The target is an RRM domain-containing protein from Leptolyngbyaceae.

Target sequence: MNSYPLSSLKVPSGSTPIVLQKLVKRCHVALPDTLEPVSAIVFEQQFYAYVRFFPTSEAAQRGATRMVERGNRVVLTRIPKGLVLWVWVPDALLIPSSAKSTKKSD

Starting nanobody, numbered sequentially along its chain: QVQLVESGGGSVQPGESLRLSCQASGRTDGLFSMAWYRQAPGKQRELVARILVNGGTYYGDSAWGRFTISRDNTRNTVYLQMTSLNVEDTAVYYCNGMGFEDPIGGLLGQYWGRGTQVTVSS

The two are predicted to dock like this:
């Protein structure tokens, strides 16, 4: 019984949500220890950071599927030139405006 | 491409300690962050601790005062030292890594391990 694979862990293949990019809010977030803010969207009240652009839907879905199979939550957005892949970053990447960021540990 | 492998999970009694390890392999030179998350049955995955390439650390509320994250750069390994464990710490603990896959930048990668079970029971 306990040796069975978790039934909910099998990711549905080939099905990552695609939304129009105009329908999601764009922002920039600071990733931990990053030198520059990165492009992000807000989707379902969570931050998704930019991963890459794909010119075709087929390539975008293959890239998204690979990331999902590795445990990521992703979303695709449609723009005139193709699709953009975004990855959920579980803790809010925004650090308060007084961020301490690049300090080394003692 | 990066692969993360967790180890060190197991069953312990309340008040005991465990040390989890996460060994990274592959193109690890682009990682700027490694972290531990956990997911208990029926709960969402939550941050436990994070360590940045500059050495900065921070902790989720669940780890407050009891857990310490550390890194051994010579072994590409991140540790989570857990002390004063209680039943609410029972969860699958996942290693997470973030980095850039392209030296020029712009290709964010995020990587997860398969997880290691920690069970605290009397």

All structures and binding outcomes here are computed predictions, not measurements.

## Variant 1: two leucines in CDR3

Q: Would the Leu107→Trp, Leu108→Pro variant be predicted to bind less well than its parent, the starting nanobody?

A: Yes, far less well. In the parent, Leu107 rests against the target's Arg52 and Leu108 against its Leu31. The variant cannot be placed reliably, so its contacts are unknown. A bulky tryptophan or a backbone-constraining proline could each upset the loop's fit.

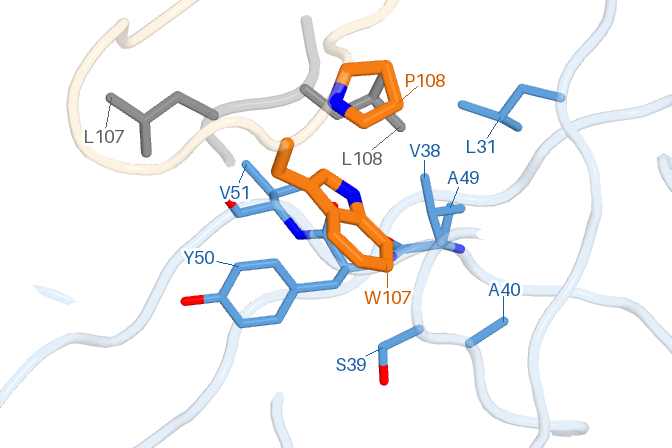
Leu107→Trp and Leu108→Pro overlaid on the parent's pose near target Leu31, Tyr50 and Val51, with old side chains gray, new ones orange and target residues blue. Here and below, any dashes link polar atoms that lie close in one sampled model; a bond that most other predictions lack is treated as absent in the text.

## Variant 2: CDR1 and CDR2

Q: My budget covers only variants expected to improve binding. Does Phe32→Arg with Arg50→Lys qualify?

A: It qualifies; predicted binding goes up. Phe32 lies against target Leu31 and Pro32, whereas Arg32 hydrogen-bonds to the backbone of target Asp33. Lys50 keeps the arginine's contact with target Pro32 and salt bridge to Asp91. The nanobody shifts, its Ser33 gains a hydrogen bond to target Asp33, and its Met98 draws back from target Leu31. Polar partners seem to suit this acidic loop, though neither substitution can be credited alone. This becomes the parent.

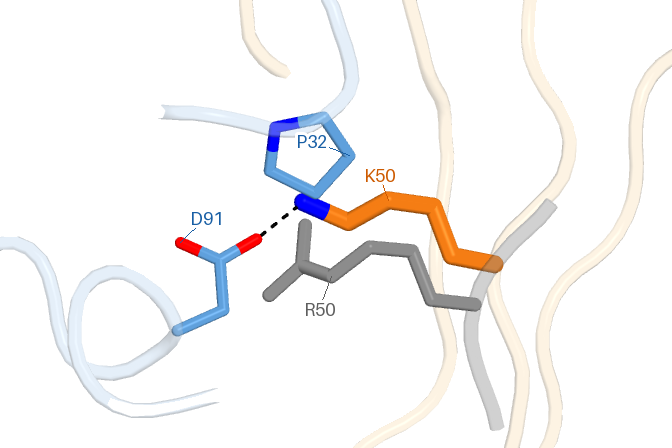
Arg50→Lys beside target Pro32 and Asp91.

## Variant 3: methionine at 110

Q: Relative to the parent, would Gln110→Met be expected to raise or lower binding?

A: Neither; it would likely stay about the same. The Gln110 side chain hydrogen-bonds to target Asn72 and the backbone of Trp88. Methionine gives up those bonds, keeps its own backbone bond to Asn72, and settles against target Val87 and Val89. The binder's Lys50 and Met98 also engage target Asp33. Gains and losses may cancel, and the parent keeps glutamine.

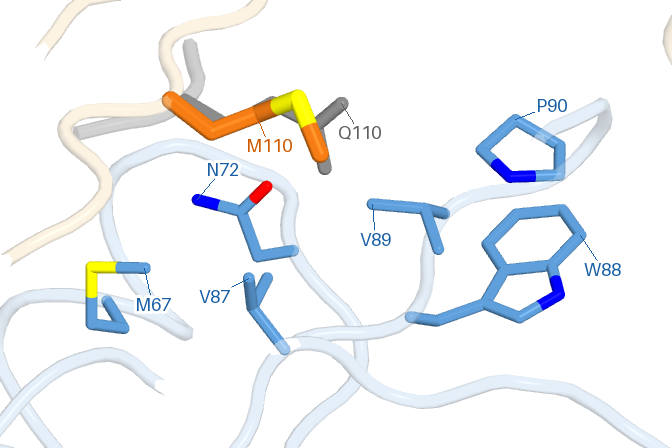
Gln110→Met among target Asn72, Val87, Trp88 and Val89.

## Variant 4: arginine at 98

Q: Does Met98→Arg bring about stronger predicted binding than the parent's?

A: Yes, much stronger. Met98 only grazes target Leu31, Asp33 and Val89. Arginine lies against Leu31 and Asp33 and forms salt bridges to both target aspartates, Asp33 and Asp91. The pose adjusts, costing the binder's Tyr37 its hydrogen bond to Asp91, but a positive charge between two carboxylates probably more than repays that. This is the new parent.

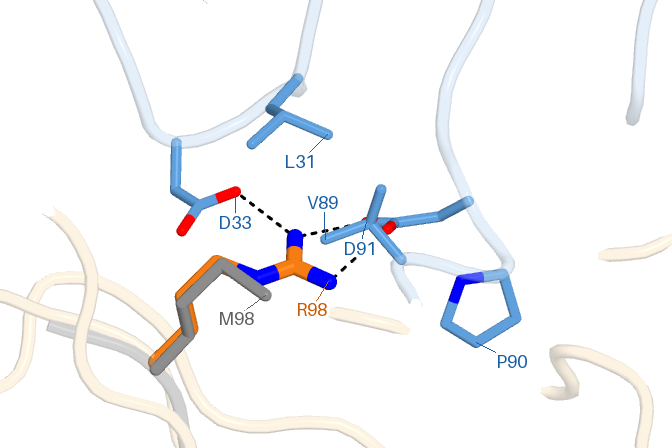
Met98→Arg with target Leu31, Asp33 and Asp91.

## Variant 5: a charged pair in CDR3

Q: Is Gly106→Arg with Leu107→Glu worth synthesizing if my goal is tighter binding?

A: Likely yes; it is predicted to bind better. Leu107 contacts target Tyr50 and shares a backbone hydrogen bond with Val51. In a shifted pose, Glu107 lies along target Val51 and Arg52 and forms a salt bridge with that arginine. Arg106, like the glycine, hardly reaches the target. The binder's Lys50 also gains a salt bridge to target Asp33, and its Phe100 meets target Thr34. The added charge pairs plausibly help, and both substitutions join the parent.

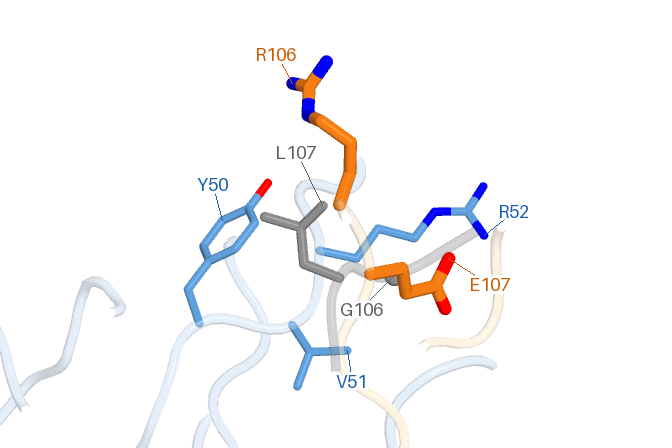
Gly106→Arg and Leu107→Glu near target Tyr50, Val51 and Arg52.

## Variant 6: two small residues

Q: If Ser33→Asn and Gly99→Ser were made, would predicted binding suffer?

A: Yes, badly. Asn33 preserves the serine's hydrogen bond to target Asp33, while Ser99 loses the glycine's faint contact there. Elsewhere, the binder's Tyr58 leaves target Pro32 and its Arg98 leaves target Leu31. Larger side chains may be nudging their neighbours out of place.

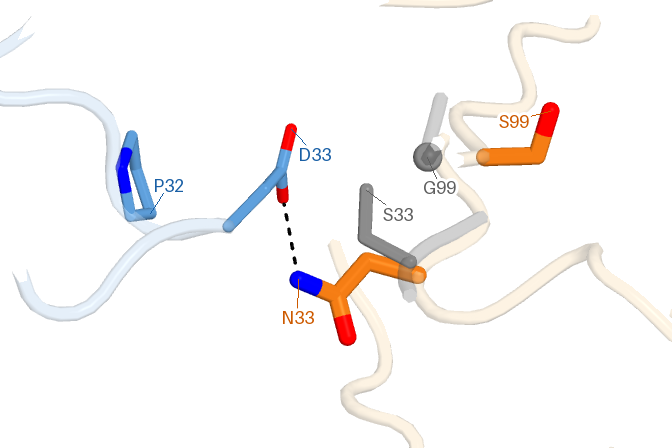
Ser33→Asn and Gly99→Ser near target Pro32 and Asp33.

## Variant 7: positions 98 and 100

Q: Would the Arg98→Thr, Phe100→Leu variant be expected to bind less well than the parent?

A: Yes, much less well. No dependable complex emerges. Threonine is too short and lacks the charge to reproduce Arg98's bridges to target Asp33 and Asp91, and leucine replaces the ring resting on target Thr34. Either loss could contribute.

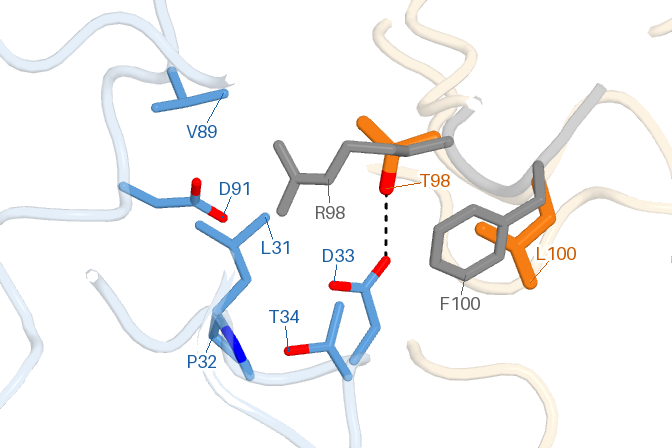
Arg98→Thr and Phe100→Leu with target Asp33, Thr34 and Asp91.

## Variant 8: positions 32 and 52

Q: I can only afford predicted improvements. Does Arg32→Leu with Leu52→Glu qualify?

A: It doesn't; modelled binding goes down. In this parent Arg32 only brushes the target, as does its replacement. Leu52 sits against target Pro32 and Asp33, a contact that Glu52 mostly loses. Placing one carboxylate near another is probably unfavorable.

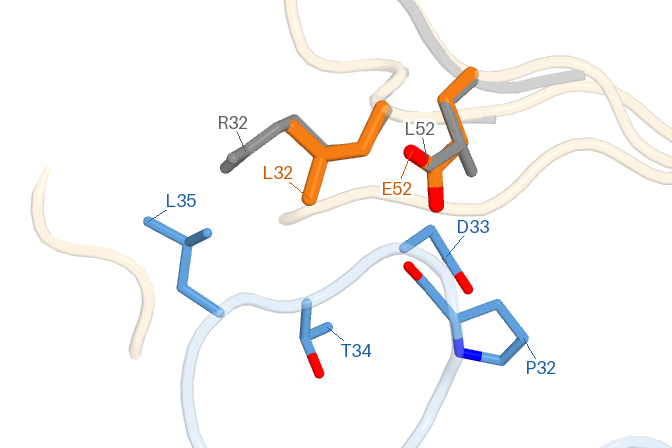
Arg32→Leu and Leu52→Glu along target Pro32, Asp33, Thr34 and Leu35.

## Variant 9: positions 52 and 100

Q: Would Leu52→Phe with Phe100→Lys be expected to raise or lower binding?

A: Lower it, most likely by a lot. Phe52 retains the leucine's contacts with target Pro32 and Asp33, but Lys100 lets go of target Thr34 and finds no stable partner. The binder's Arg98 loses target Leu31, although its Tyr37 meets target Asp91. Lost packing at 100 and extra bulk at 52 are both possible causes.

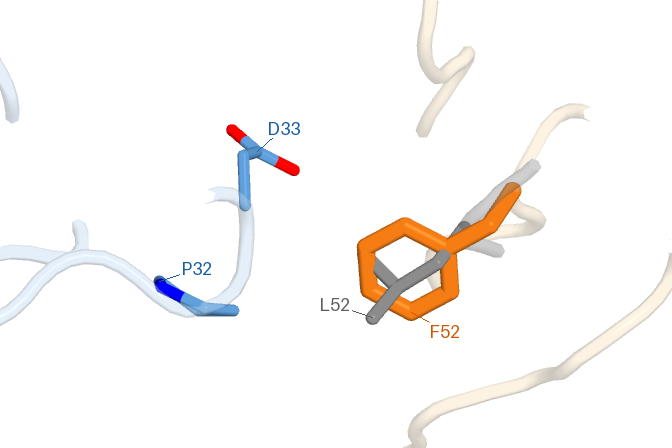
Leu52→Phe beside target Pro32 and Asp33.

## Variant 10: positions 58 and 110

Q: Do Tyr58→His and Gln110→Asn bring about stronger binding in the model?

A: No, predicted binding weakens sharply. His58 still touches target Pro32. Asn110 keeps the hydrogen bonds to target Asn72 but loses the close fit against it and the bond to the target's Trp88 backbone. One carbon shorter than glutamine, it may be unable to span both sites.

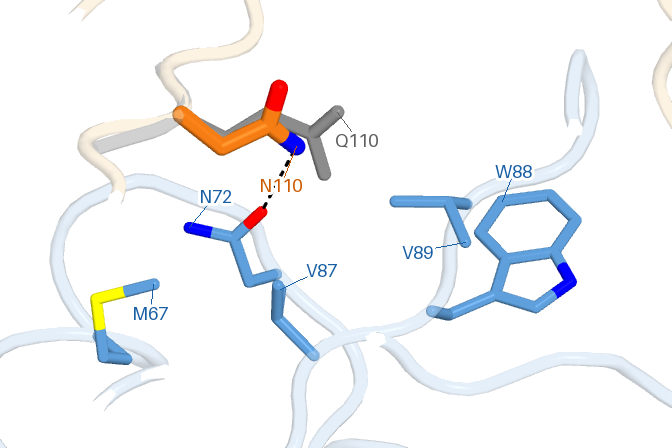
Gln110→Asn near target Asn72 and Trp88.

## Variant 11: two tyrosines

Q: Is Tyr58→His with Tyr111→Arg worth making if I want tighter binding?

A: No, it is predicted to bind worse. This time His58 only skims target Pro32. Arg111 lies against target Arg70 as the tyrosine does, but brings two positive charges together, and the binder's Gln110 fits less closely against target Asn72. Repulsion and looser packing may both contribute.

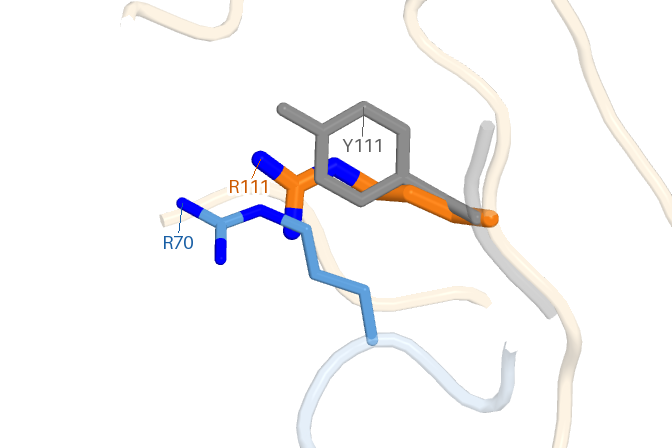
Tyr111→Arg beside target Arg70.

## Variant 12: positions 98 and 111

Q: With Arg98→Lys and Tyr111→Phe, would computed binding suffer?

A: Yes, severely. Lys98 keeps the salt bridge to target Asp91 but loses the one to Asp33 and the contact with Leu31. Phe111 stays against target Arg70. As the pose shifts, the binder's Phe100 leaves target Thr34. Lysine's compact charged tip probably cannot serve two aspartates as arginine's broad guanidinium does, though Phe111 may share the blame.

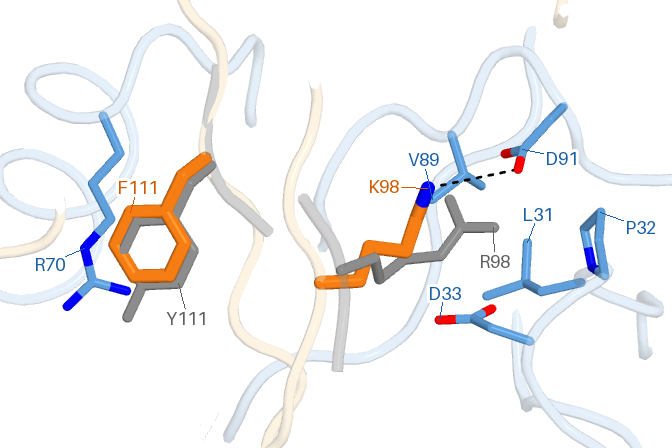
Arg98→Lys and Tyr111→Phe with target Leu31, Asp33, Arg70 and Asp91.

## Variant 13: glycine at 98

Q: Would the Arg98→Gly variant be predicted to bind less well than the parent?

A: Yes, far less well. Glycine removes the side chain that touches target Leu31 and bridges Asp33 and Asp91, and no convincing binding arrangement remains. Together with Met98→Arg, this single substitution points to Arg98 as an anchor.

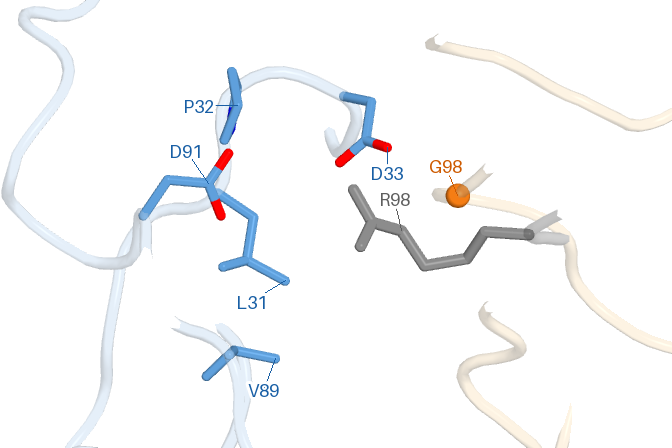
Arg98→Gly with target Leu31, Asp33 and Asp91.

## Variant 14: leucine at 111

Q: If I pay only for expected gains in binding, does Tyr111→Leu make the cut?

A: It doesn't; predicted binding falls. Leucine still contacts target Arg70. The binder's Leu52 loses target Pro32, while its Tyr37 and Gln44 reach target Asp91 and Gln46, respectively. These contacts don't clearly explain the drop, though an aromatic ring may make a better partner for arginine.

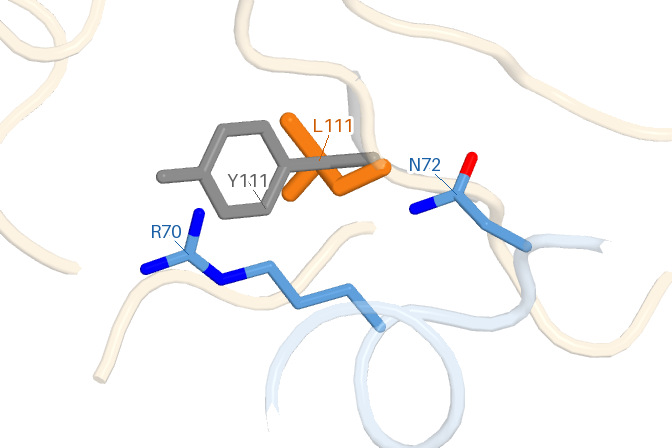
Tyr111→Leu near target Arg70 and Asn72.

## Variant 15: isoleucine at 110

Q: Relative to the parent, should we expect Gln110→Ile to raise or lower binding?

A: Lower it greatly, the prediction says. Isoleucine touches target Asn72 and Val87 and keeps the backbone bond to Asn72, but cannot make glutamine's side-chain bonds to Asn72 and Trp88. The binder's Lys50, Arg98 and Phe100 each lose a contact with target Asp33 or Thr34. Since methionine is tolerated in an earlier parent, isoleucine's short, branched shape may matter more than its lack of polarity.

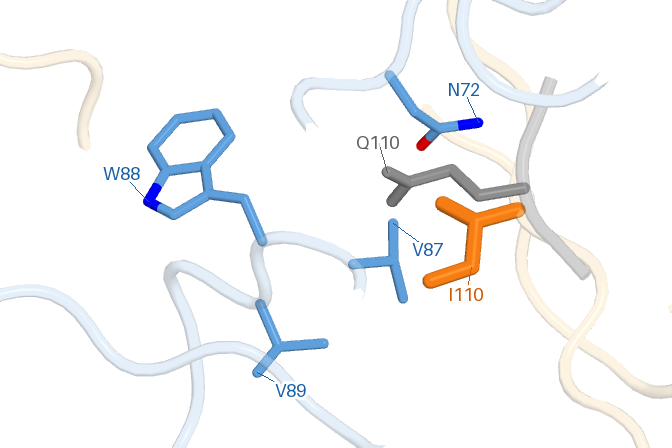
Gln110→Ile among target Asn72, Val87, Trp88 and Val89.

## Variant 16: asparagine at 33

Q: Does Ser33→Asn on its own strengthen predicted binding?

A: No, it weakens greatly. Asparagine hydrogen-bonds to target Asp33 just as serine does, yet the binder's Arg98 loses its packing there and its Phe100 leaves target Thr34. The site may have room only for a small residue. This substitution could account for variant 6 without any help from Gly99→Ser.

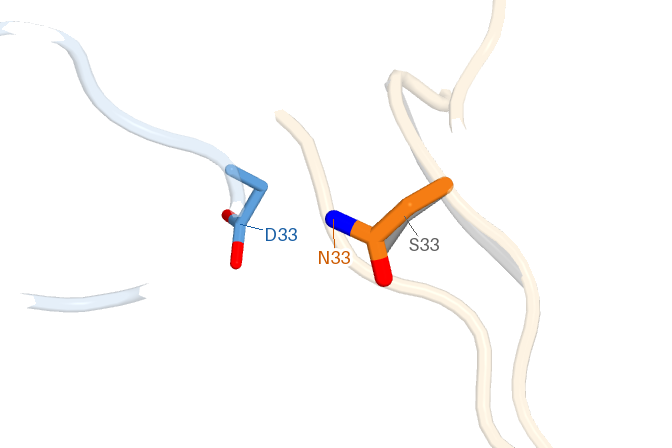
Ser33→Asn beside target Asp33, with the parent overlaid on the variant's pose.

## Variant 17: positions 52 and 108

Q: For tighter binding, is Leu52→His with Leu108→Thr worth synthesizing?

A: No, it is predicted to bind far worse. Its placement on the target is uncertain. In the parent, Leu52 covers target Pro32 and Asp33, while Leu108 lightly touches a largely nonpolar target patch including Leu31, Val51, Val87 and Val89. More polar side chains may suit either spot poorly.

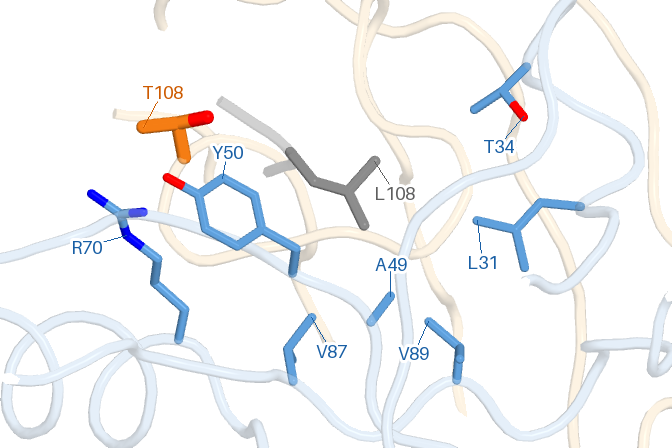
Leu108→Thr overlaid on the parent's pose near target Leu31, Ala49, Val87 and Val89.

## Variant 18: lysine at 107

Q: If Glu107→Lys were made, would modelled binding suffer?

A: Yes, it would. Glu107's packing against target Val51 and Arg52 disappears, and its salt bridge gives way to a positive charge near Arg52. That supports charge pairing as part of the gain in variant 5.

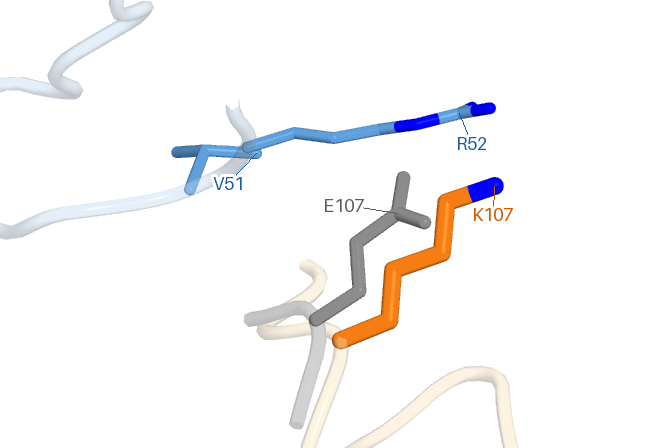
Glu107→Lys near target Val51 and Arg52.

## The final design

The best design is variant 5, predicted to bind far better than the starting nanobody, with a confidently modelled interface. It carries Phe32→Arg, Arg50→Lys, Met98→Arg, Gly106→Arg and Leu107→Glu.

Final sequence: QVQLVESGGGSVQPGESLRLSCQASGRTDGLRSMAWYRQAPGKQRELVAKILVNGGTYYGDSAWGRFTISRDNTRNTVYLQMTSLNVEDTAVYYCNGRGFEDPIGRELGQYWGRGTQVTVSS

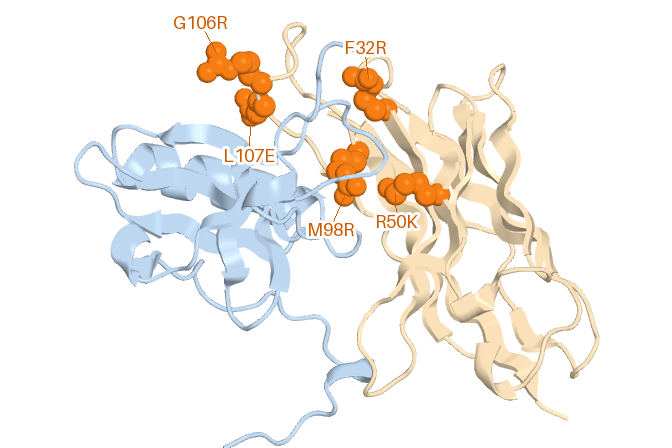
The final complex, with the target pale blue, the binder pale orange and side chains that differ from the start as orange spheres.

## What this target wants

The predictions favor a binder that matches the target's charges site by site. The clearest case is arginine at 98, which joins Lys50 in pairing with target Asp33 and Asp91. The binder's Glu107 and Glu101 answer target Arg52 and Arg70, respectively.

Around those charges, the predictions favor a small serine at binder position 33, tyrosine at 111, and a long side chain at 110, with glutamine retained and methionine comparable in an earlier parent. The binder's Leu52 and Tyr58 cover target Pro32, its Phe100 meets Thr34, and its Leu108 faces a nonpolar patch, though these four are changed only in paired substitutions. Framework Trp112, never varied, rests on target Gly71, Asn72 and Pro90.

The predictions disfavor positive charges beside target Arg52 or Arg70, an extra acid beside target Asp33, and any of the tested replacements for the binder's Arg98. Even a modest swap such as Ser33→Asn can keep its own hydrogen bond while loosening the contacts around it.